The target is the alkaline shock family protein YloU.

Target sequence: MTDSKHAPERPVPTSVLHDIRYADSVARAARSVPGVVRLQPGVVGLLRQFAAQAWERTTGTQAPDTAGVDVHLTADGHARVDVRIVVDINHQAAEVGAAVHHAATQAITDRPVTARVHIVDIDLEPIPARPPT

Starting minibinder: SDSERRLRAELEWTDSNGNEYEAELELKLRESDGKVEVVNNKPINPKDKEPDIFITLTFPKDKFKSPEDLIKKIASFLGGNGDVTIKKLD

A model of the two together, with the target as the first chain:
């Protein structure tokens, strides 16, 4: 644990940490859906980079990989979730999208969830897998 | 140039659980980089249900022989072989 140039001068807002925790849960669930090749970030703003840094300063652990998932908690307590996925050409994309939506809504259990799934790429020319074994 | 560089498709299919889907796609040529973009004009979801599914797909122009060929490939991608009807293509 290192506070490179200074300790945080003010605490990180709790809402930032909750958003990262929710996004991590959603990202793990979405990556587990058959047919999801990967999550793909959209335009990454400074807020996401700031949130990752704030997580690491506060927890002393590496920020979870939440790229491709945006979570916003509304004033009425709903979680609005956007998930961006790349789908395998050998799967039916609408079924994969529906499964990701279900997984995302189940990943957050303590508040109502409104989820949207964005299919932003398909792999029309699969690259041979990095093989190990 | 602009109107002729857009193609719209209406698609219908039914998944293995009997859920009916409709999609309205728009395909347009992006002049800045010569790529083709395909988006849905409204959310794709099972009839009268969530989830709302969106696509934003971008392809190099040379990955397909025609806009119609690309739409057929995307239709197969969305709903699988043999089960997607292209109702309209203009």
């Amino acid at each position: 644990m290192t506070d490179s140039k200074h300790a945080p001068e003010r605490p990180v807002p709790t809402s930032v940490l909750h958003d990262i925790r929710y996004a991590d849960s959603v990202a793990r669930a979405a990556r587990s859906v058959p047919g999801v090749v990967r999550l793909q970030p959209g335009v990454v703003g400074l807020l996401r980079q700031f949130a990752a840094q704030a997580w690491e300063r506060t927890t002393g652990t590496q920020a979870p990989d939440t790229a491709g998932v945006d979570v916003h908690l509304t004033a009425d307590g709903h979680a609005r979730v956007d998930v961006r996925i790349v789908v395998d050409i050998n799967h039916q994309a609408a079924e994969v999208g529906a499964a990701v939506h279900h997984a995302a809504t189940q990943a957050i259990t303590d508040r109502p969830v409104t989820a949207r799934v964005h299919i932003v790429d398909i792999d029309l020319e699969p690259i041979p897998a990095r093989p190990p074994t | 140039s602009d109107s002729e560089r857009r193609l719209r498709a209406e698609l219908e299919w039914t998944d293995s659980n009997g859920n009916e889907y409709e999609a309205e796609l728009e395909l347009k040529l992006r002049e800045s980089d010569g790529k083709v973009e395909v988006v849905n004009n409204k959310p794709i979801n099972p009839k009268d249900k969530e989830p709302d599914i969106f696509i934003t797909l971008t392809f190099p122009k040379d990955k397909f022989k025609s806009p119609e060929d690309l739409i057929k490939k995307i239709a197969s991608f969305l709903g699988g072989n043999g089960d997607v009807t292209i109702k309209k293509l203009d």

All structures and outcomes here were computed from models of the binding interface, and none was measured.

The first mutant combined Phe54Met, Leu57Phe and Phe77His, and its predicted interface was far worse than that of the starting design, our initial template. Binder Phe54 had paired its backbone with target Val117 and Ile119, Leu57 had lain along target residues 119 to 122, and Phe77 had rested against target Val87, Ile89, Ala93, Ile119 and Ile122. A polar histidine plausibly suited that greasy patch poorly, but the mutant had no reliable docked structure, and no single mutation could be blamed.

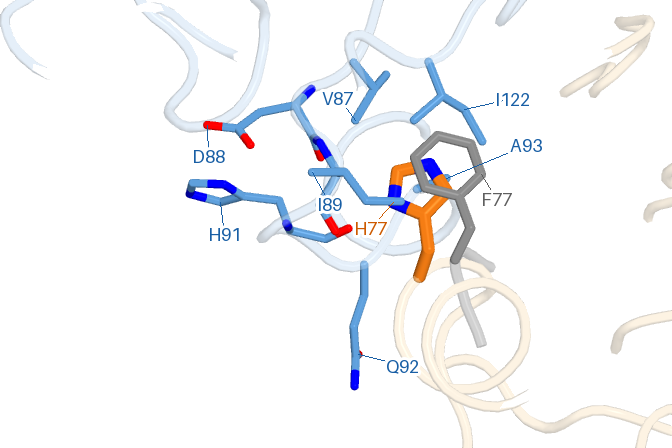
Phe77His near target Val87, Ile89, Ala93 and Ile122, with the old side chain gray, the new one orange and target residues blue. Only one of the repeated predictions is pictured each time, with dashes for its possible hydrogen bonds; only those that persist from model to model count as bonds in the text.

Against the template, Ile53Leu with Ile55Ala and Leu57Met likely lost heavily on predicted binding. All three sat on the binder's fourth strand, where Ile53 had touched target Ala94, Gly97 and Ile119, and Ile55 had only grazed Ile119. The model could not place this mutant with confidence. Removing two strand-favoring isoleucines may have unsettled the pairing.

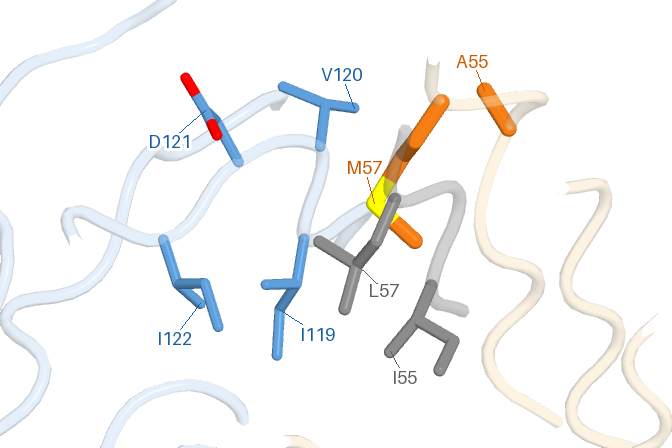
Leu57Met and Ile55Ala, laid onto the template's pose, beside target Ile119 to Ile122.

With Tyr21Ile, Leu57Val and Gly80Gln, the complex was predicted to form far less readily. Tyr21, on the binder's second strand, had covered target Ala94, while loop residue Gly80 had hardly reached target Gln92. Shrinking the side chains at both 21 and 57 may have cost packing, though no dependable pose emerged to show it.

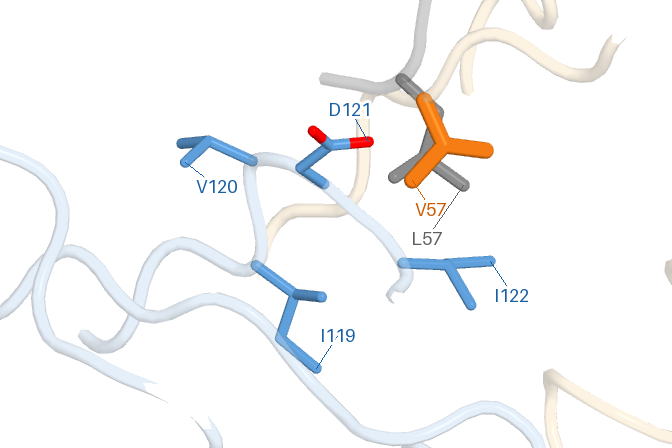
Leu57Val beside target Ile119, Val120, Asp121 and Ile122.

The mutant carrying Ile53Asp and Lys63Phe was expected to bind far worse, and its position on the target was uncertain. It put a charge where binder Ile53 had met a nonpolar surface, which is usually costly, and removed the salt bridge from binder Lys63 to target Glu125. Either could have mattered.

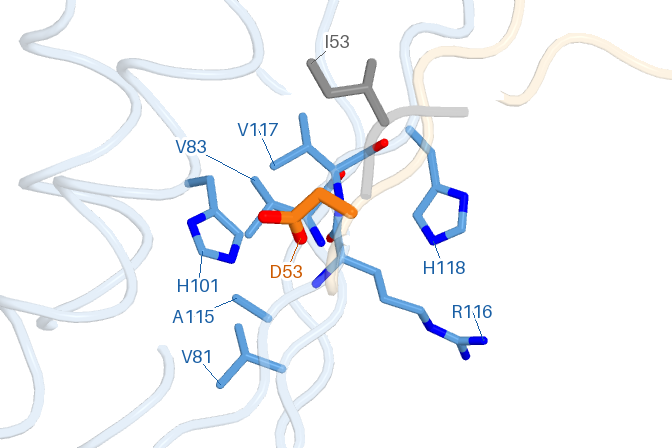
Ile53Asp, laid onto the template's pose, near target His101, Arg116, Val117 and His118.

For Lys63Tyr alone, the prediction was a gain in binding. This binder loop position gave up its salt bridge to Glu125 and leaned on target Leu124, which binder Phe59 stopped touching. Binder Ile53 also shifted from target Ala94 to Ala98. An aromatic ring covering a leucine was apparently worth more than the charge pair, and this mutant became the template.

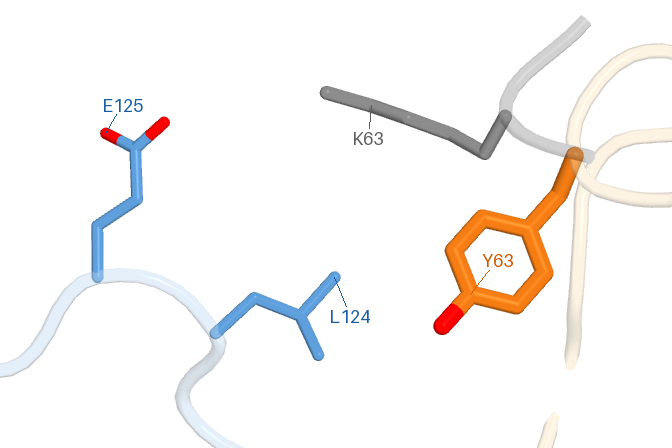
Lys63Tyr beside target Leu124 and Glu125.

Pro67Ile gave a modelled interface that was likely worse than the template's. Neither residue, in the binder's helix, kept a steady hold on the target, and the only contact change was Ile53 regaining target Ala94. The contacts did not explain the loss.

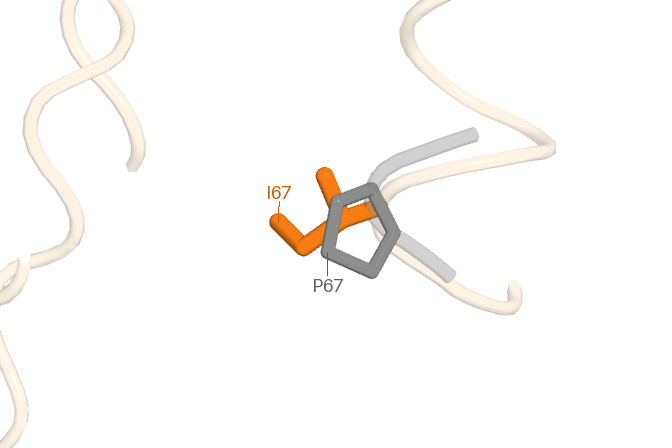
Pro67Ile, with the old binder laid onto the new pose and no target residue close enough to draw.

Set against the template, Leu57Ala lost by a wide margin in predicted binding. Leucine had spanned target Ile119, Val120, Asp121 and Ile122, whereas alanine reached only Ile122. Binder Phe59 returned to target Leu124 and binder Asp15 no longer sat near the like-charged target Glu95, but Ile53 lost Ala98. In this setting, nothing seemed to make up for the missing bulk.

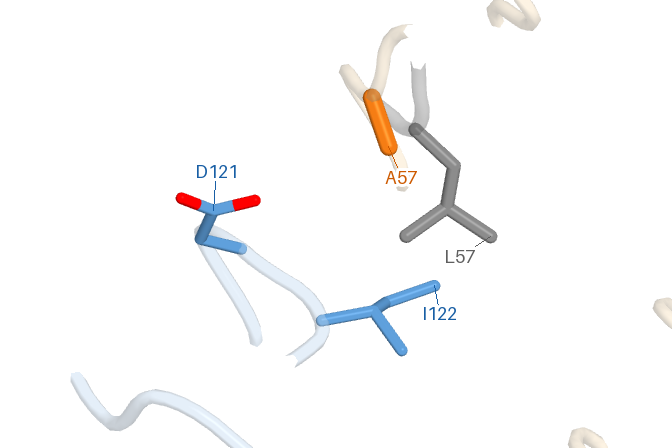
Leu57Ala beside target Asp121 and Ile122, with the old binder laid onto the new pose.

After Glu50Asp, the complex was expected to form about as readily as before. The mutation shortened a binder loop side chain while keeping its charge, and neither version made a lasting target contact. Ile53 again picked up target Ala94, but the template stayed unchanged.

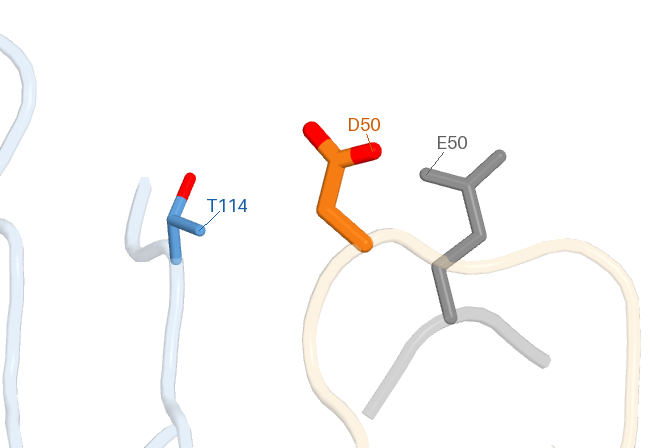
Glu50Asp near target Thr114, with the old binder laid onto the new pose.

The Leu57Tyr, Tyr63Asp and Phe77Leu mutant was predicted to bind far worse. It removed the binder rings that had lain on target Leu124 and on Ile89 and Ile122, and put a bulkier group at 57. With no trustworthy pose, disrupted hydrophobic packing was only a plausible explanation.

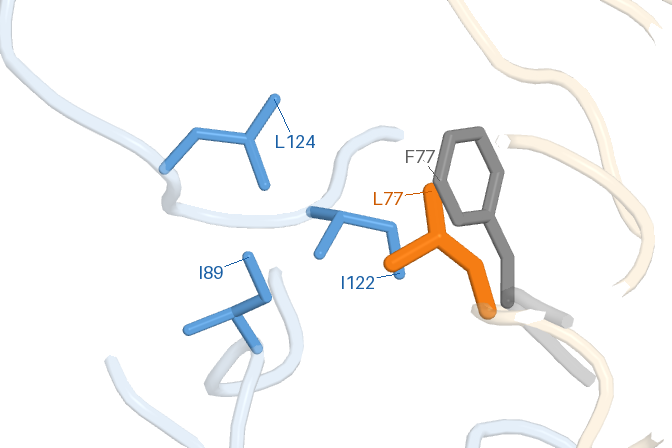
Phe77Leu near target Ile89, Ile122 and Leu124.

For Leu57Met with Phe77Gln and Leu78Gln, the computed verdict was a large loss, with no convincing docked arrangement. Binder helix residues 77 and 78 had made backbone hydrogen bonds to target Ala93 and Ala94. Glutamine could in principle keep those, so the loss of nonpolar side chains, against the target or within the binder, seemed the likelier cause.

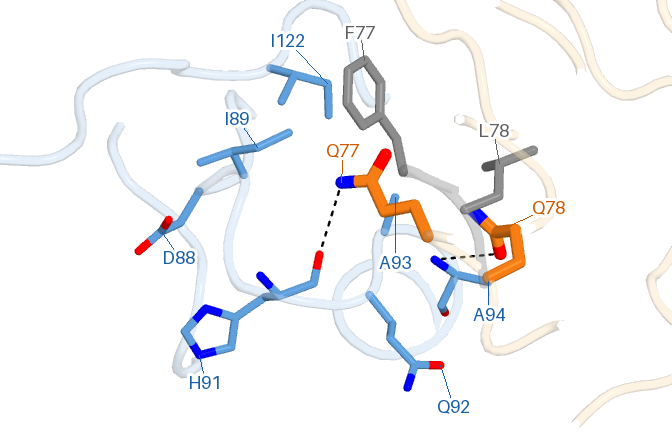
Phe77Gln and Leu78Gln near target Ile89, Ala93, Ala94 and Ile122.

With Pro43Ile and Pro51Ile, the predicted interface fell far below the template's. Binder Pro51 had rested on target His101, while Pro43 had no stable contact. The mutant could not be placed reliably, perhaps because both prolines had helped hold the binder's loop in shape.

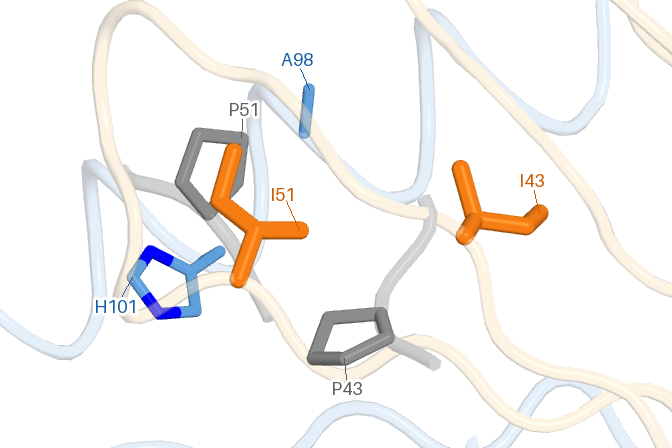
Pro51Ile and Pro43Ile, with target Ala98 and His101.

Against the template, Ser16Lys with Tyr21Trp and Phe59Ile likely won on predicted binding. In a binder loop, Ser16 had only brushed target Glu95, but lysine formed a salt bridge with it, and Asp15's unfavorable approach to that glutamate disappeared. The broader Trp21 ring covered target Ala98 as well as Ala94. Ile59 just reached target Ile122, where Phe59 had held no steady contact. Elsewhere, binder Asp52 lost a backbone bond to target Val117, and Ile53 moved back from Ala98 to Ala94. The credit could not be divided, and all three mutations entered the template.

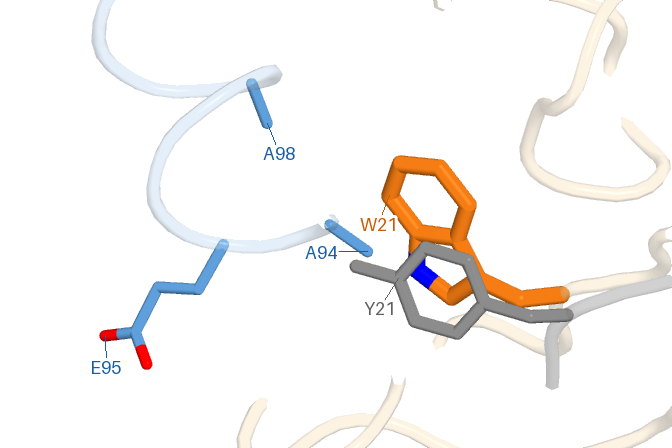
Tyr21Trp beside target Ala94, Glu95 and Ala98.

Ile44Leu made the modelled complex form less readily. This binder loop position had no consistent target contact before or after. Asp52 recovered its bond to Val117, but Pro51 lost target Ala98 and Ile53 traded Ala94 for Ala98. Any effect was presumably indirect, perhaps through the loop's shape.

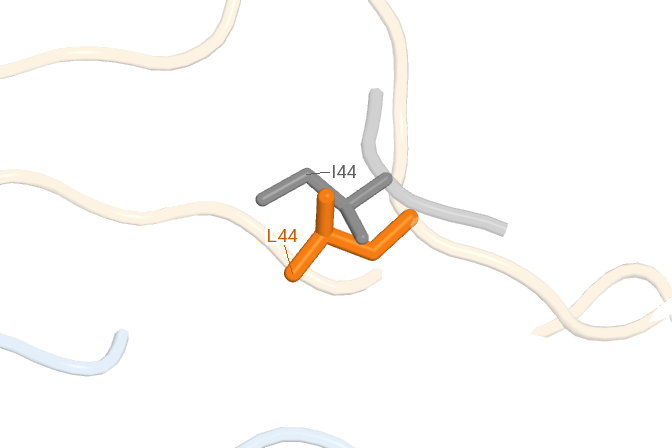
Ile44Leu, with no target residue close enough to draw.

The mutant with Lys16Ser, Pro51Glu and Tyr63Lys was predicted to bind worse. Ser16 hydrogen-bonded to target Glu95 in place of the salt bridge, and binder Asp15 again crowded that negative charge. Glu51 left target Ala98 and His101 and merely skimmed Ala115 and Arg116. Lys63 let go of Leu124 without recovering its old salt bridge. Each change could have contributed.

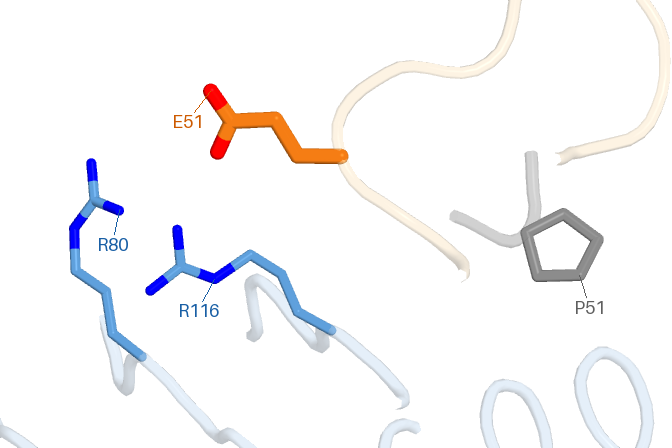
Pro51Glu near target Arg80 and Arg116, with the old binder laid onto the new pose.

For Thr56Asn with Leu57Ala, the computed call was a gain. Binder Asn56 kept threonine's backbone bond to target Ile119. Ala57 touched only target Asp121 and Ile122, but binder Ile59 now settled against Ile122 and Pro60 against Leu124. Leu57Ala alone had fared badly in an earlier template, so its effect evidently depended on its surroundings. The small side chain may have let this end of the strand lie closer, helped by Asn56 or by Ile59 in place of phenylalanine. Both mutations were carried forward.

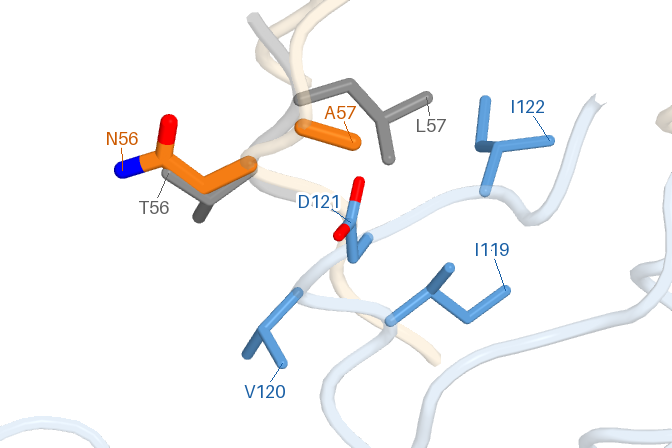
Leu57Ala and Thr56Asn beside target Ile119 to Ile122.

Lys16Arg with Ala57Val and Gly80Leu produced a predicted interface likely worse than the template's. Arg16 kept the Glu95 salt bridge and added a hydrogen bond to target Gln92, while Leu80 lost glycine's faint touch there. Val57 regained target Ile119 and Val120, but Ile59 came off Ile122. That fitted the idea that bulk at 57 competed with packing at 59, although replacing a flexible loop glycine could also have hurt.

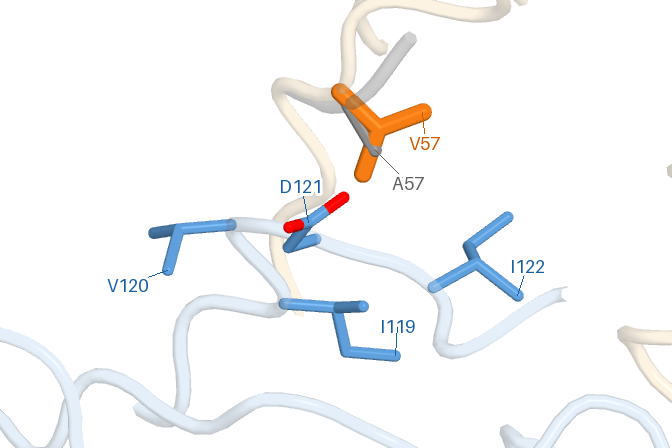
Ala57Val beside target Ile119, Val120, Asp121 and Ile122.

Compared with the template, Pro51Ser likely lost on predicted binding. Proline had sat against target Ala98 and His101, whereas serine made a backbone hydrogen bond to His101. Binder Glu50 lost His101 and Ile53 lost Ile119, despite new contacts from Asp52 to Arg116 and from Ile53 to Ala98. Proline's rigid, nonpolar ring seemed to suit this entrance to the strand better.

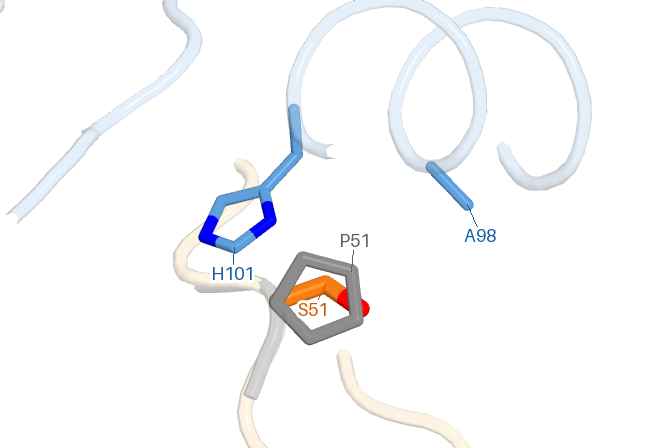
Pro51Ser beside target Ala98 and His101.

The best design overall carried Ser16Lys, Tyr21Trp, Thr56Asn, Leu57Ala, Phe59Ile and Lys63Tyr. It had a confidently modelled interface and was predicted to bind far better than the starting design.

Final sequence: SDSERRLRAELEWTDKNGNEWEAELELKLRESDGKVEVVNNKPINPKDKEPDIFINATIPKDYFKSPEDLIKKIASFLGGNGDVTIKKLD

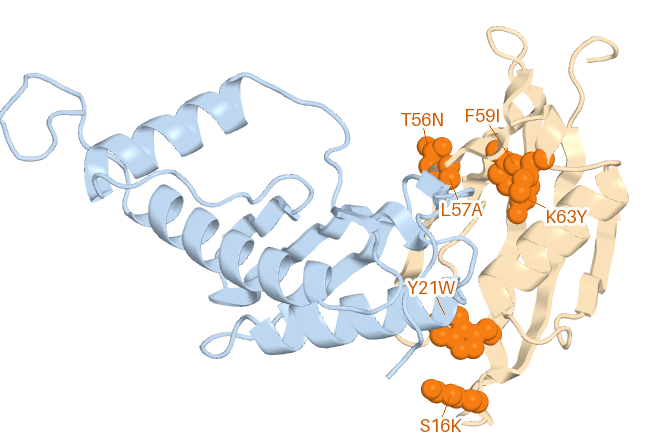
The whole final complex, with the target pale blue, the binder pale orange and side chains that differ from the start as orange spheres.

For this target, the predictions favored a binder strand that paired with target Val117 and Ile119 through the backbones of residues 52, 54 and 56, and backbone bonds from binder residues 77 to 79 to target Gln92, Ala93 and Ala94. Nonpolar side chains surrounded that framework: Ile53 against target Ala94, Gly97 and Ile119, Phe54 against Arg116 and His118, and Phe77 over the patch around Ile89 and Ile122. Those three were only changed alongside other residues, so their individual importance remained an inference.

Single mutations gave the clearest support for binder Pro51 against target Ala98 and His101, and for Tyr63 against Leu124. Large aromatic rings at binder positions 13 and 21 covered target Ala94, and a positive residue at 16 complemented Glu95, although Trp21 and Lys16 arrived together. Position 57 had to suit its neighbors, with leucine favored beside Thr56 and Phe59, and alanine beside Asn56 and Ile59.

The predictions argued against polar or charged replacements on the nonpolar patches, against replacing Pro51, and probably against acidic side chains near target Glu95. They also warned against treating binder residues such as Ile44 and Pro67 as free to change simply because they made no steady contact with the target.